# Mutating a nanobody against a 3-keto-disaccharide hydrolase domain

The site on this target, a 3-keto-disaccharide hydrolase domain-containing protein from Bacteroidota, posed a problem of mixed chemistry. Its loops and short helices carried hydrophobic side chains among acidic and basic ones, and covering such a surface means displacing water from both kinds.

Target sequence: MNKLILSVSLLLLAAGVQGQTRDNELTTQEQADGWQLLFNGKDLTGWKTTRGISPNEDWQIADGVLSVRPETKGHRDIISDEQYSDFDLRIDFKITKGANSGIKYFFTNYEEGGWLGPEYQIIDNQNHPDAKLGLHGNRQLSTLYDLLPVTNKVAIKVGEWNQARIVAHGSKVTHYVNGQEVLTYDRKSPEFEQARELSKFKEVKPSFGSINKGHILLQDHGDVVFFKNIKIKSL

Starting nanobody (VHH): EVQLVESGGGLVQPGRSLTLSCAASGFTISNKDLGWYRQAPGKQRELVAAIANVYTYYADSVKGRFTISRDNAKNSIYLQMNSLRPEDTALYYCAADLELGRFDYWGQGTQVTVSS

Predicted structure:
């Protein structure tokens, strides 16, 4: 048994464990395991807008928390400078009442359809009207937006922090809420193709979801949503 | 240039019918999400009806009375409003989801007033 493991365990047990893990920081183990921060807690280094305008009108950073400002019109989504293919992505988020946002991945320019990517939906299921649209609830929290509903529904509370996680490896992608798997899909499966044919992405070329590399996007719908602890590991 | 232009509003008596139209230009409406919202004085804007590729949606307050439809040849959507009630009085907006994930485009609205 390693003395280092015992020392770390003793510290976690003896002190307020959460006070030893700081927001927007990687532990030594996470760094060794290949994790990278996408948000430094101070500014938007490593991020850009999708529209060539300053994000400062819609986005703010306070006390290590990235958020959409209240009472904005939206349309100033931010995307990572880097592109990713296979990855494990973890993002803490907190929504306000009736808020809509989302995390897009493989975000890229389609020849017919424009800039698009599969979306981990972030939405107040109870109070936002878009959560009532779609087929089989496929526009609700943590779904593959307008394609596939969750197979395991996990409720969240407005105003509380939650963790989104997206694991993409090969053709398979898994969505998690607070550590619980809610959806696994295969971008090459007949089930995915059928979902695409019934979705708003039907006419996209090349076929929506066929491109497995692109930016990470945080969506600005003009609703107040908070983000922190944004980290990614290439697989 | 994307535009949505509503028409067909007016003053009507309770129990009567009215058809709203929304003509779209600058994009093709087929396979797009489009909807009708309304905002009554002092109330929040609410989704009334929506039409997408393979489904329609209606708010509970209008289900069975209102019908949304799409005419791709005229690049337009419609809202048939039957059995109108005073609580249907509102400014009605047409909206479109053109960037595949948000209702970002809106018309200026057409007023519907239901009163005796």
């Amino acid at each position: 048994m390693n003395k280092l493991i015992l020392s770390v365990s003793l510290l976690l047990l003896a002190a307020g464990v959460q006070g030893q893990t700081r927001d927007n920081e990687l532990t030594t183990q996470e760094q060794a395991d290949g994790w990278q921060l996408l948000f430094n807690g101070k500014d938007l280094t490593g991020w850009k807008t999708t529209r060539g305008i300053s994000p400062n009108e819609d986005w703010q950073i306070a006390d290590g928390v990235l958020s959409v400002r209240p009472e904005t019109k939206g349309h100033r989504d931010i995307i990572s400078d880097e592109q990713y293919s296979d990855f494990d992505l973890r993002i803490d988020f907190k929504i306000t009442k009736g808020a809509n946002s989302g995390i897009k991945y493989f975000f890229t320019n389609y020849e017919e359809g424009g800039w698009l990517g599969p979306e981990y939906q972030i939405i107040d299921n109870q109070n936002h009207p878009d959560a009532k649209l779609g087929l089989h609830g496929n526009r609700q929290l943590s779904t593959l937006y307008d394609l596939l509903p969750v197979t395991n529904k996990v409720a969240i509370k407005v105003g509380e922090w939650n963790q989104a996680r997206i694991v993409a490896h090969g053709s398979k992608v898994t969505h998690y809420v607070n550590g619980q798997e809610v959806l696994t899909y295969d971008r090459k499966s007949p089930e995915f193709e059928q979902a695409r044919e019934l979705s708003k992405f039907k006419e996209v070329k090349p076929s929506f979801g066929s491109i497995n590399k692109g930016h990470i996007l945080l969506q600005d719908h003009g609703d107040v949503v908070f983000f922190k602890n944004i980290k990614i590991k290439s697989l | 240039e994307v535009q949505l232009v509503e028409s067909g509003g007016g003053l009507v008596q309770p129990g009567r019918s009215l058809t709203l139209s929304c003509a779209a230009s600058g994009f093709t409406i087929s396979n797009k999400d489009l909807g009708w919202y309304r905002q009554a004085p002092g109330k929040q804007r609410e989704l009334v009806a929506a039409i997408a590729n393979v489904y329609t949606y209606y708010a509970d307050s209008v289900k069975g009375r209102f019908t949304i439809s799409r005419d791709n040849a005229k690049n337009s959507i419609y809202l048939q409003m039957n059995s109108l009630r005073p609580e249907d009085t509102a400014l009605y907006y047409c909206a479109a989801d053109l960037e595949l994930g948000r209702f970002d485009y809106w018309g200026q609205g057409t007023q519907v007033t239901v009163s005796s």

All structures and binding changes came from computational prediction, and none was measured. Residues were numbered sequentially along each chain, not by an antibody scheme. At each step a script mutated the parent sequence, meaning the best design so far.

## Step 1: E99L

Glu99, in the binder's CDR3, formed a salt bridge with target Arg51. With leucine there, predicted binding was much stronger, and the mutation was carried forward. Leu99 packed against target Gly113, Leu116 and Phe201, suggesting that covering this hydrophobic patch was worth more than the ion pair. The pose also shifted, so altered CDR1 and CDR2 contacts may have contributed.

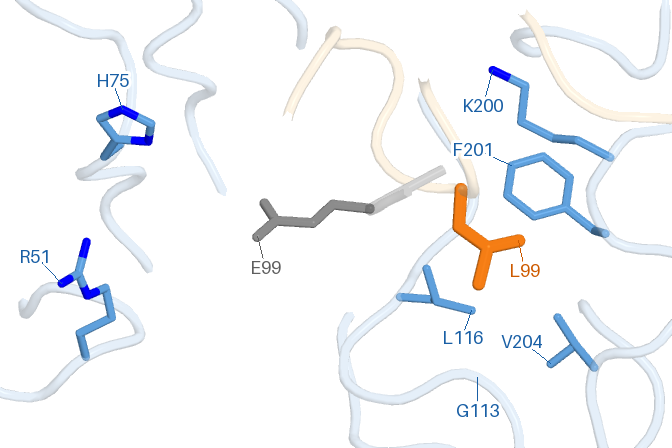
E99L near target Arg51, Leu116 and Phe201, with the old side chain gray, the new one orange and target residues blue. Throughout, dashed lines are the polar contacts of just the one model drawn; only those that persist from model to model count as bonds in the text.

## Step 2: T56L+D104T

Binder Thr56 (CDR2) grazed target Leu133, and binder Asp104 (CDR3) grazed target His75. The pair was predicted to be strongly deleterious and was dropped. No reliable pose emerged, and such marginal contacts did not explain the loss.

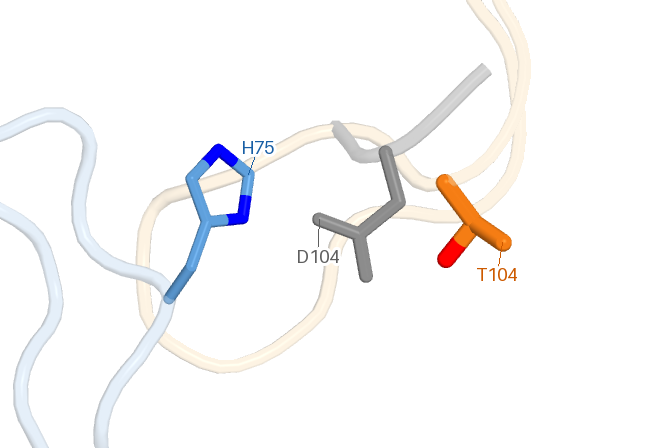
D104T beside target His75, with the variant laid onto the earlier design's pose.

## Step 3: Y55V

Tyr55 in CDR2 lay against target Leu133, Gly134 and Leu135. Predicted affinity increased with valine, which joined the parent sequence. Val55 still touched both leucines, while binder Ala50 and Tyr57 gained packing against target Leu133 and Lys132, respectively. Binder Asn53 gained a hydrogen bond to the target's Leu198 backbone, and binder Asn31 lost one to target Glu203. The smaller side chain probably let CDR2 settle closer.

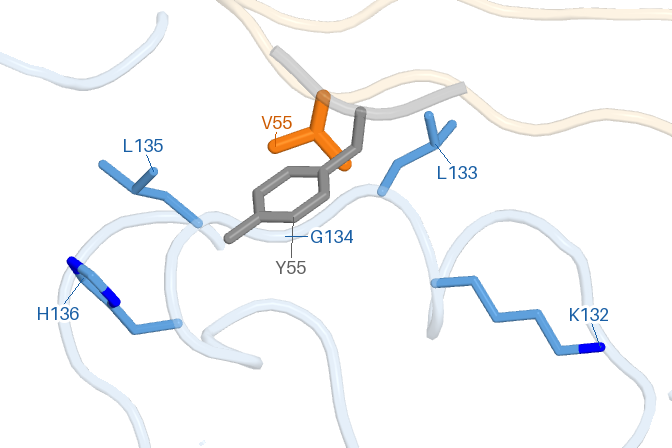
Y55V with target Leu133, Gly134 and Leu135.

## Step 4: D33E

Asp33 in CDR1 formed salt bridges with target Arg139 and Lys200, close to the like charge of target Asp130. The glutamate variant was a far poorer predicted binder and was discarded. Glu33 still paired with Arg139 and sat near Asp130, but lost Lys200, and binder Leu99 lost its packing against target Leu116 and Phe201. One extra methylene apparently disturbed both the charge network and the hydrophobic patch.

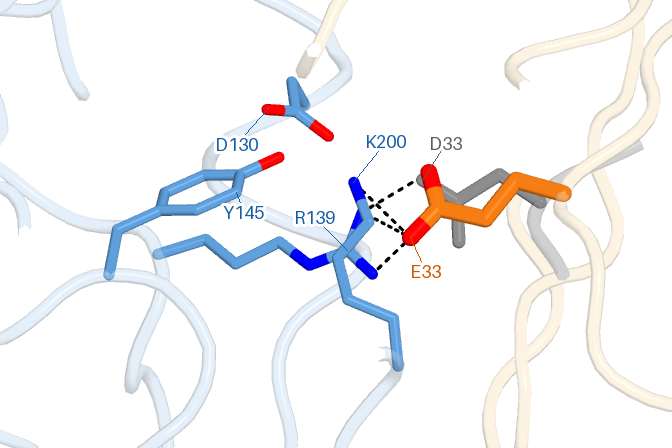
D33E among target Asp130, Arg139, Tyr145 and Lys200.

## Step 5: D33W

Binder Asp33, the partner of target Arg139 and Lys200, next became tryptophan. Predicted affinity decreased sharply, so aspartate stayed. The complex could not be modelled with confidence, plausibly because a bulky neutral ring could neither fit there nor replace the salt bridges.

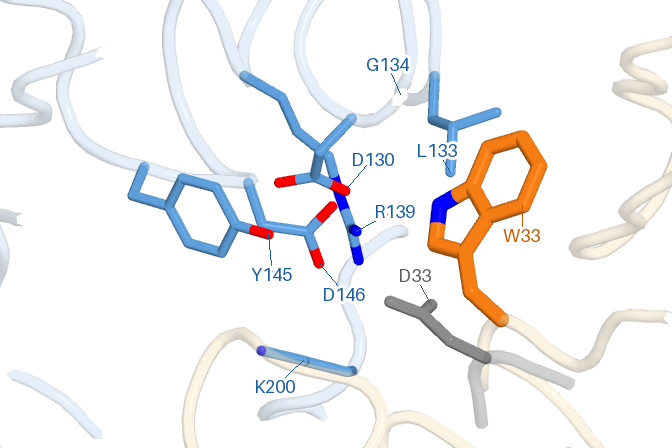
D33W with target Asp130, Arg139 and Lys200.

## Step 6: I51P

Ile51 in CDR2 made only glancing contact with target Leu133. Proline was expected to hurt greatly and was not kept. The variant had no dependable pose. Proline removes a backbone NH and restricts the chain, so it may have distorted the strand presenting CDR2.

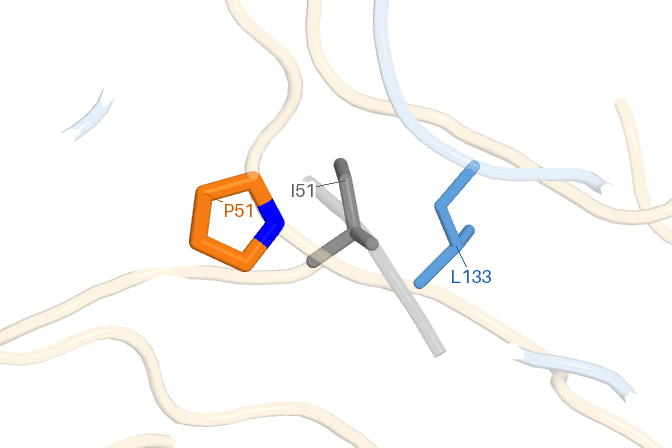
I51P next to target Leu133.

## Step 7: A52I+R102Y

Binder Ala52 (CDR2) rested on target Leu133, while binder Arg102 (CDR3) hydrogen-bonded to target His75 and packed against it and His221. Predicted binding was much weaker, and the parent sequence stood. No convincing complex resulted. Crowding at position 52 or loss of the arginine's contacts could each have been responsible.

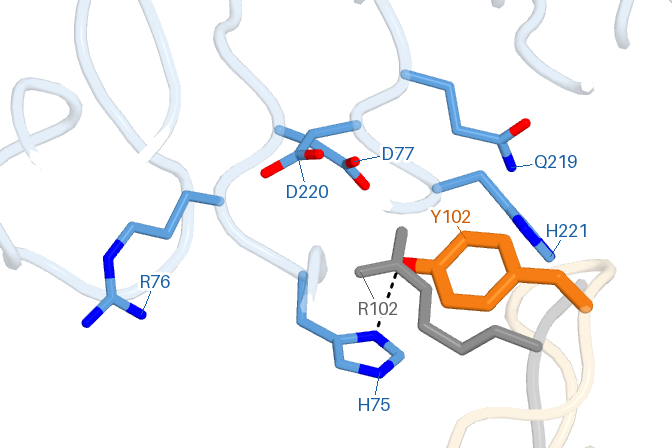
R102Y with target His75, Asp77, Asp220 and His221.

## Step 8: A52M

Binder Ala52, against target Leu133, was changed alone to methionine. This was predicted to be neutral and was not adopted. Met52 touched target Leu133 and Arg139, and CDR1 gained contacts with target Glu203, but binder Val55 lost its packing against target Leu133 and Leu135. The gains and losses seemed to cancel.

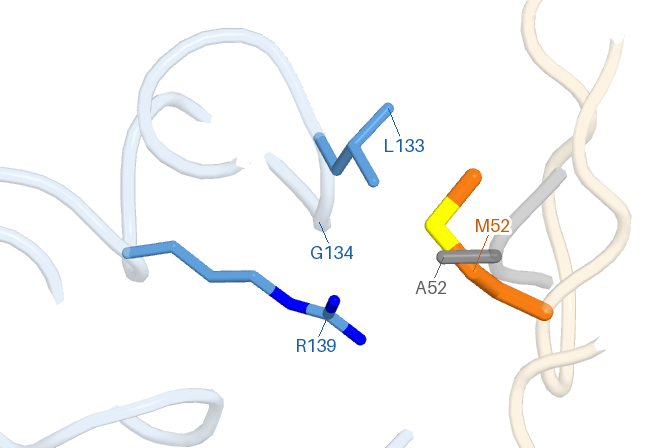
A52M near target Leu133, Gly134 and Arg139.

## Step 9: A52V

Valine replaced the same binder alanine beside target Leu133. The result was a much poorer predicted binder and was set aside. It could not be placed reliably on the target. Because the larger, flexible methionine was tolerated, branching next to the backbone was a likelier problem than size, which would also fit the isoleucine in step 7.

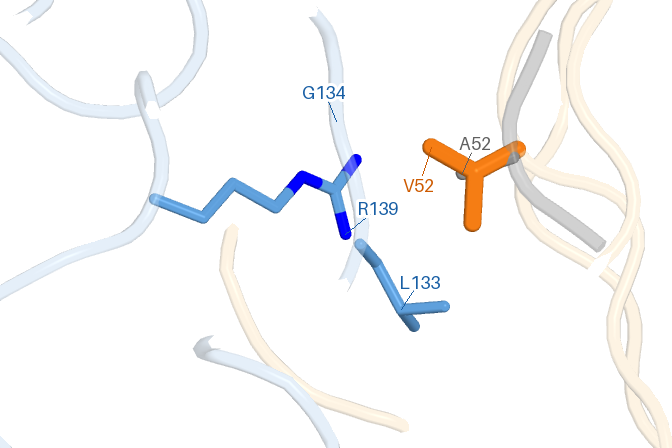
A52V near target Leu133, Gly134 and Arg139.

## Step 10: N31G

Asn31 in CDR1 only brushed target Ser199, Lys200, Lys202 and Glu203. Predicted affinity was essentially unchanged with glycine, and asparagine was retained. Gly31 kept just a faint contact with Lys200, suggesting that the side chain had contributed little.

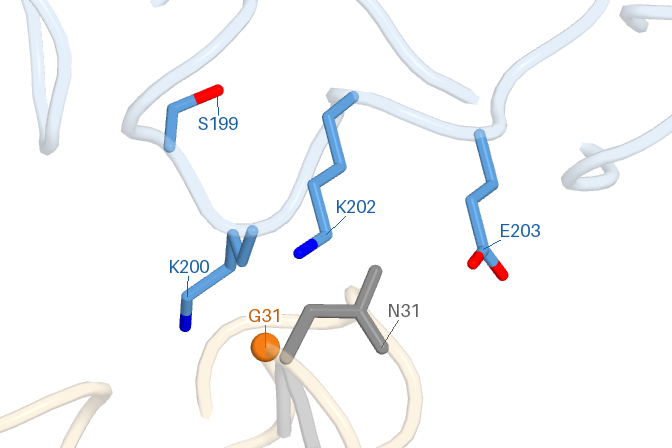
N31G alongside target Ser199, Lys200, Lys202 and Glu203.

## Step 11: N31S+V55Y

Binder Asn31 skimmed the target loop around Lys200, and binder Val55 sat on target Leu133 and Leu135. Together the mutations weakened predicted binding, and neither was kept. Ser31 remained peripheral, Tyr55 again reached target Gly134, and the binder's Leu100 backbone gained a hydrogen bond to target Gln219. Steps 3 and 10 pointed to tyrosine as the likelier cause, although serine was not tested alone.

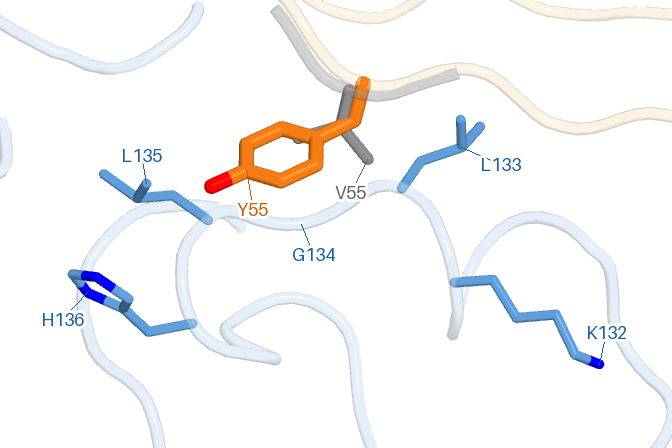
V55Y with target Leu133, Gly134 and Leu135.

## Step 12: D97K

Asp97 in CDR3 formed a salt bridge with target Lys200. Reversing its charge was predicted to be deleterious, so the parent sequence was unchanged. Lys97 paired with target Asp130 but lay near target Arg139, and binder Asp33 also lost its bridge to Lys200. The new ion pair probably could not offset the repulsion and the loss of Lys200's acidic partners.

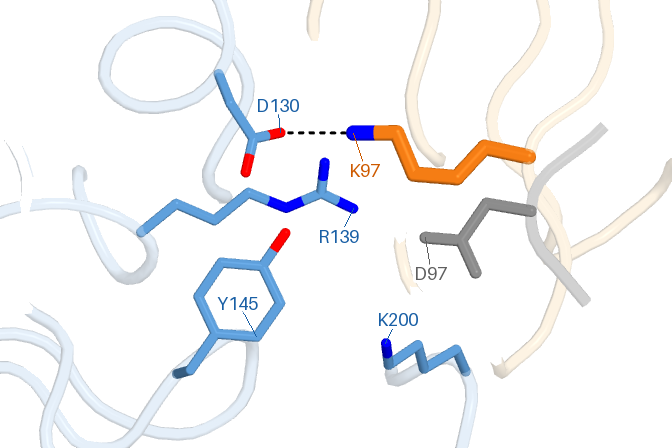
D97K among target Asp130, Arg139, Tyr145 and Lys200.

## Step 13: K32T+D33I

In CDR1, Lys32 lightly touched target Glu203, and Asp33 bridged target Arg139 and Lys200. Predicted affinity decreased steeply, and the pair was rejected. No trustworthy pose was found. Losing the aspartate was the likely reason given steps 4 and 5, though K32T may have contributed.

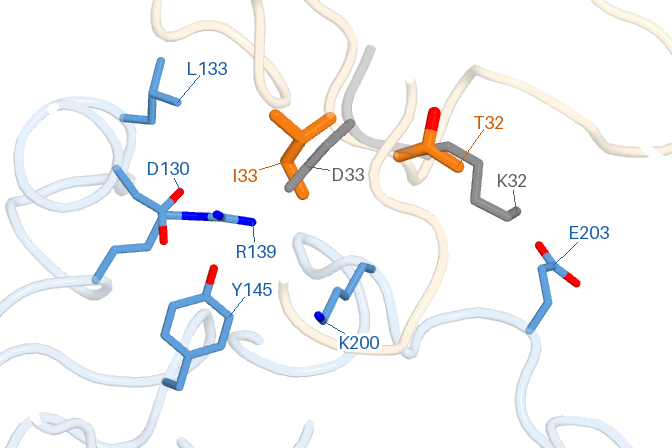
K32T+D33I with target Arg139, Lys200 and Glu203.

## Step 14: K32R+L100S

Binder Lys32 grazed target Glu203, and binder Leu100 (CDR3) made slight contact with target Lys104, Trp115 and Gln219. This pair was expected to help and was carried forward. Arg32 only brushed target Lys200, and Ser100 only brushed target Lys104 and Gln219. Binder Arg102 gained a hydrogen bond to the target's Leu-free Asp220 backbone segment, while binder Leu99 lost its packing against target Gly113. CDR3 may have settled more favorably, but neither mutation could be credited alone.

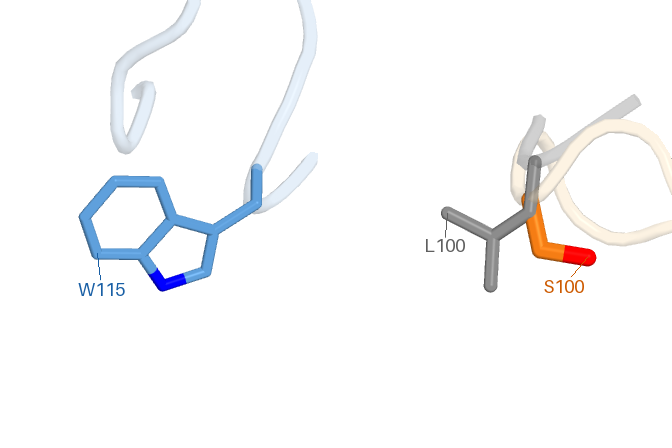
L100S near target Trp115.

## The resulting design: K32R+Y55V+E99L+L100S

The best design came from step 14. It was a far better predicted binder than the starting nanobody, with a confidently modelled interface.

Final sequence: EVQLVESGGGLVQPGRSLTLSCAASGFTISNRDLGWYRQAPGKQRELVAAIANVVTYYADSVKGRFTISRDNAKNSIYLQMNSLRPEDTALYYCAADLLSGRFDYWGQGTQVTVSS

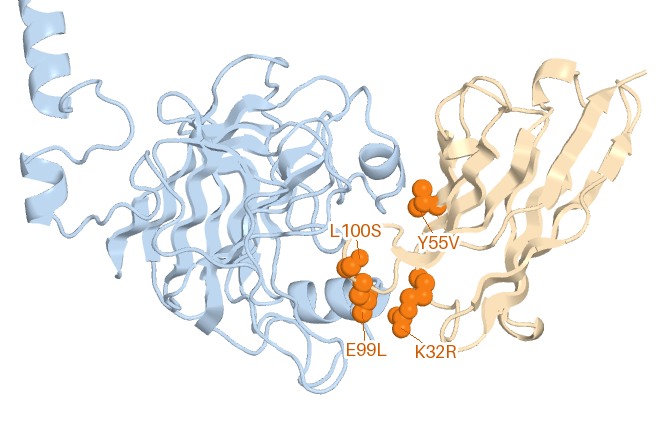
The whole final complex, with the target pale blue, the binder pale orange and side chains that differ from the start as orange spheres.

## What this target wants from a binder

The predictions favored two hydrophobic contacts joined by an acidic center. Binder Leu99 covered target Leu116 and Phe201, where it was much preferred to glutamate. Binder Ala50, Ala52, Val55 and Tyr57 gathered around target Leu133, with compact valine preferred to tyrosine at 55. The short carboxylate of binder Asp33 paired with target Arg139 and Lys200, and binder Asp97 also engaged Lys200.

Binder Arg102 added contacts with target Asp77, Asp220 and His221, although its importance was never isolated. Binder Arg32 and Ser100 were favored as a pair, and position 31 tolerated glycine.

On the binder, the predictions argued against lengthening or replacing Asp33, putting a positive charge at 97, β-branching at 52, proline at 51, and the T56L+D104T combination.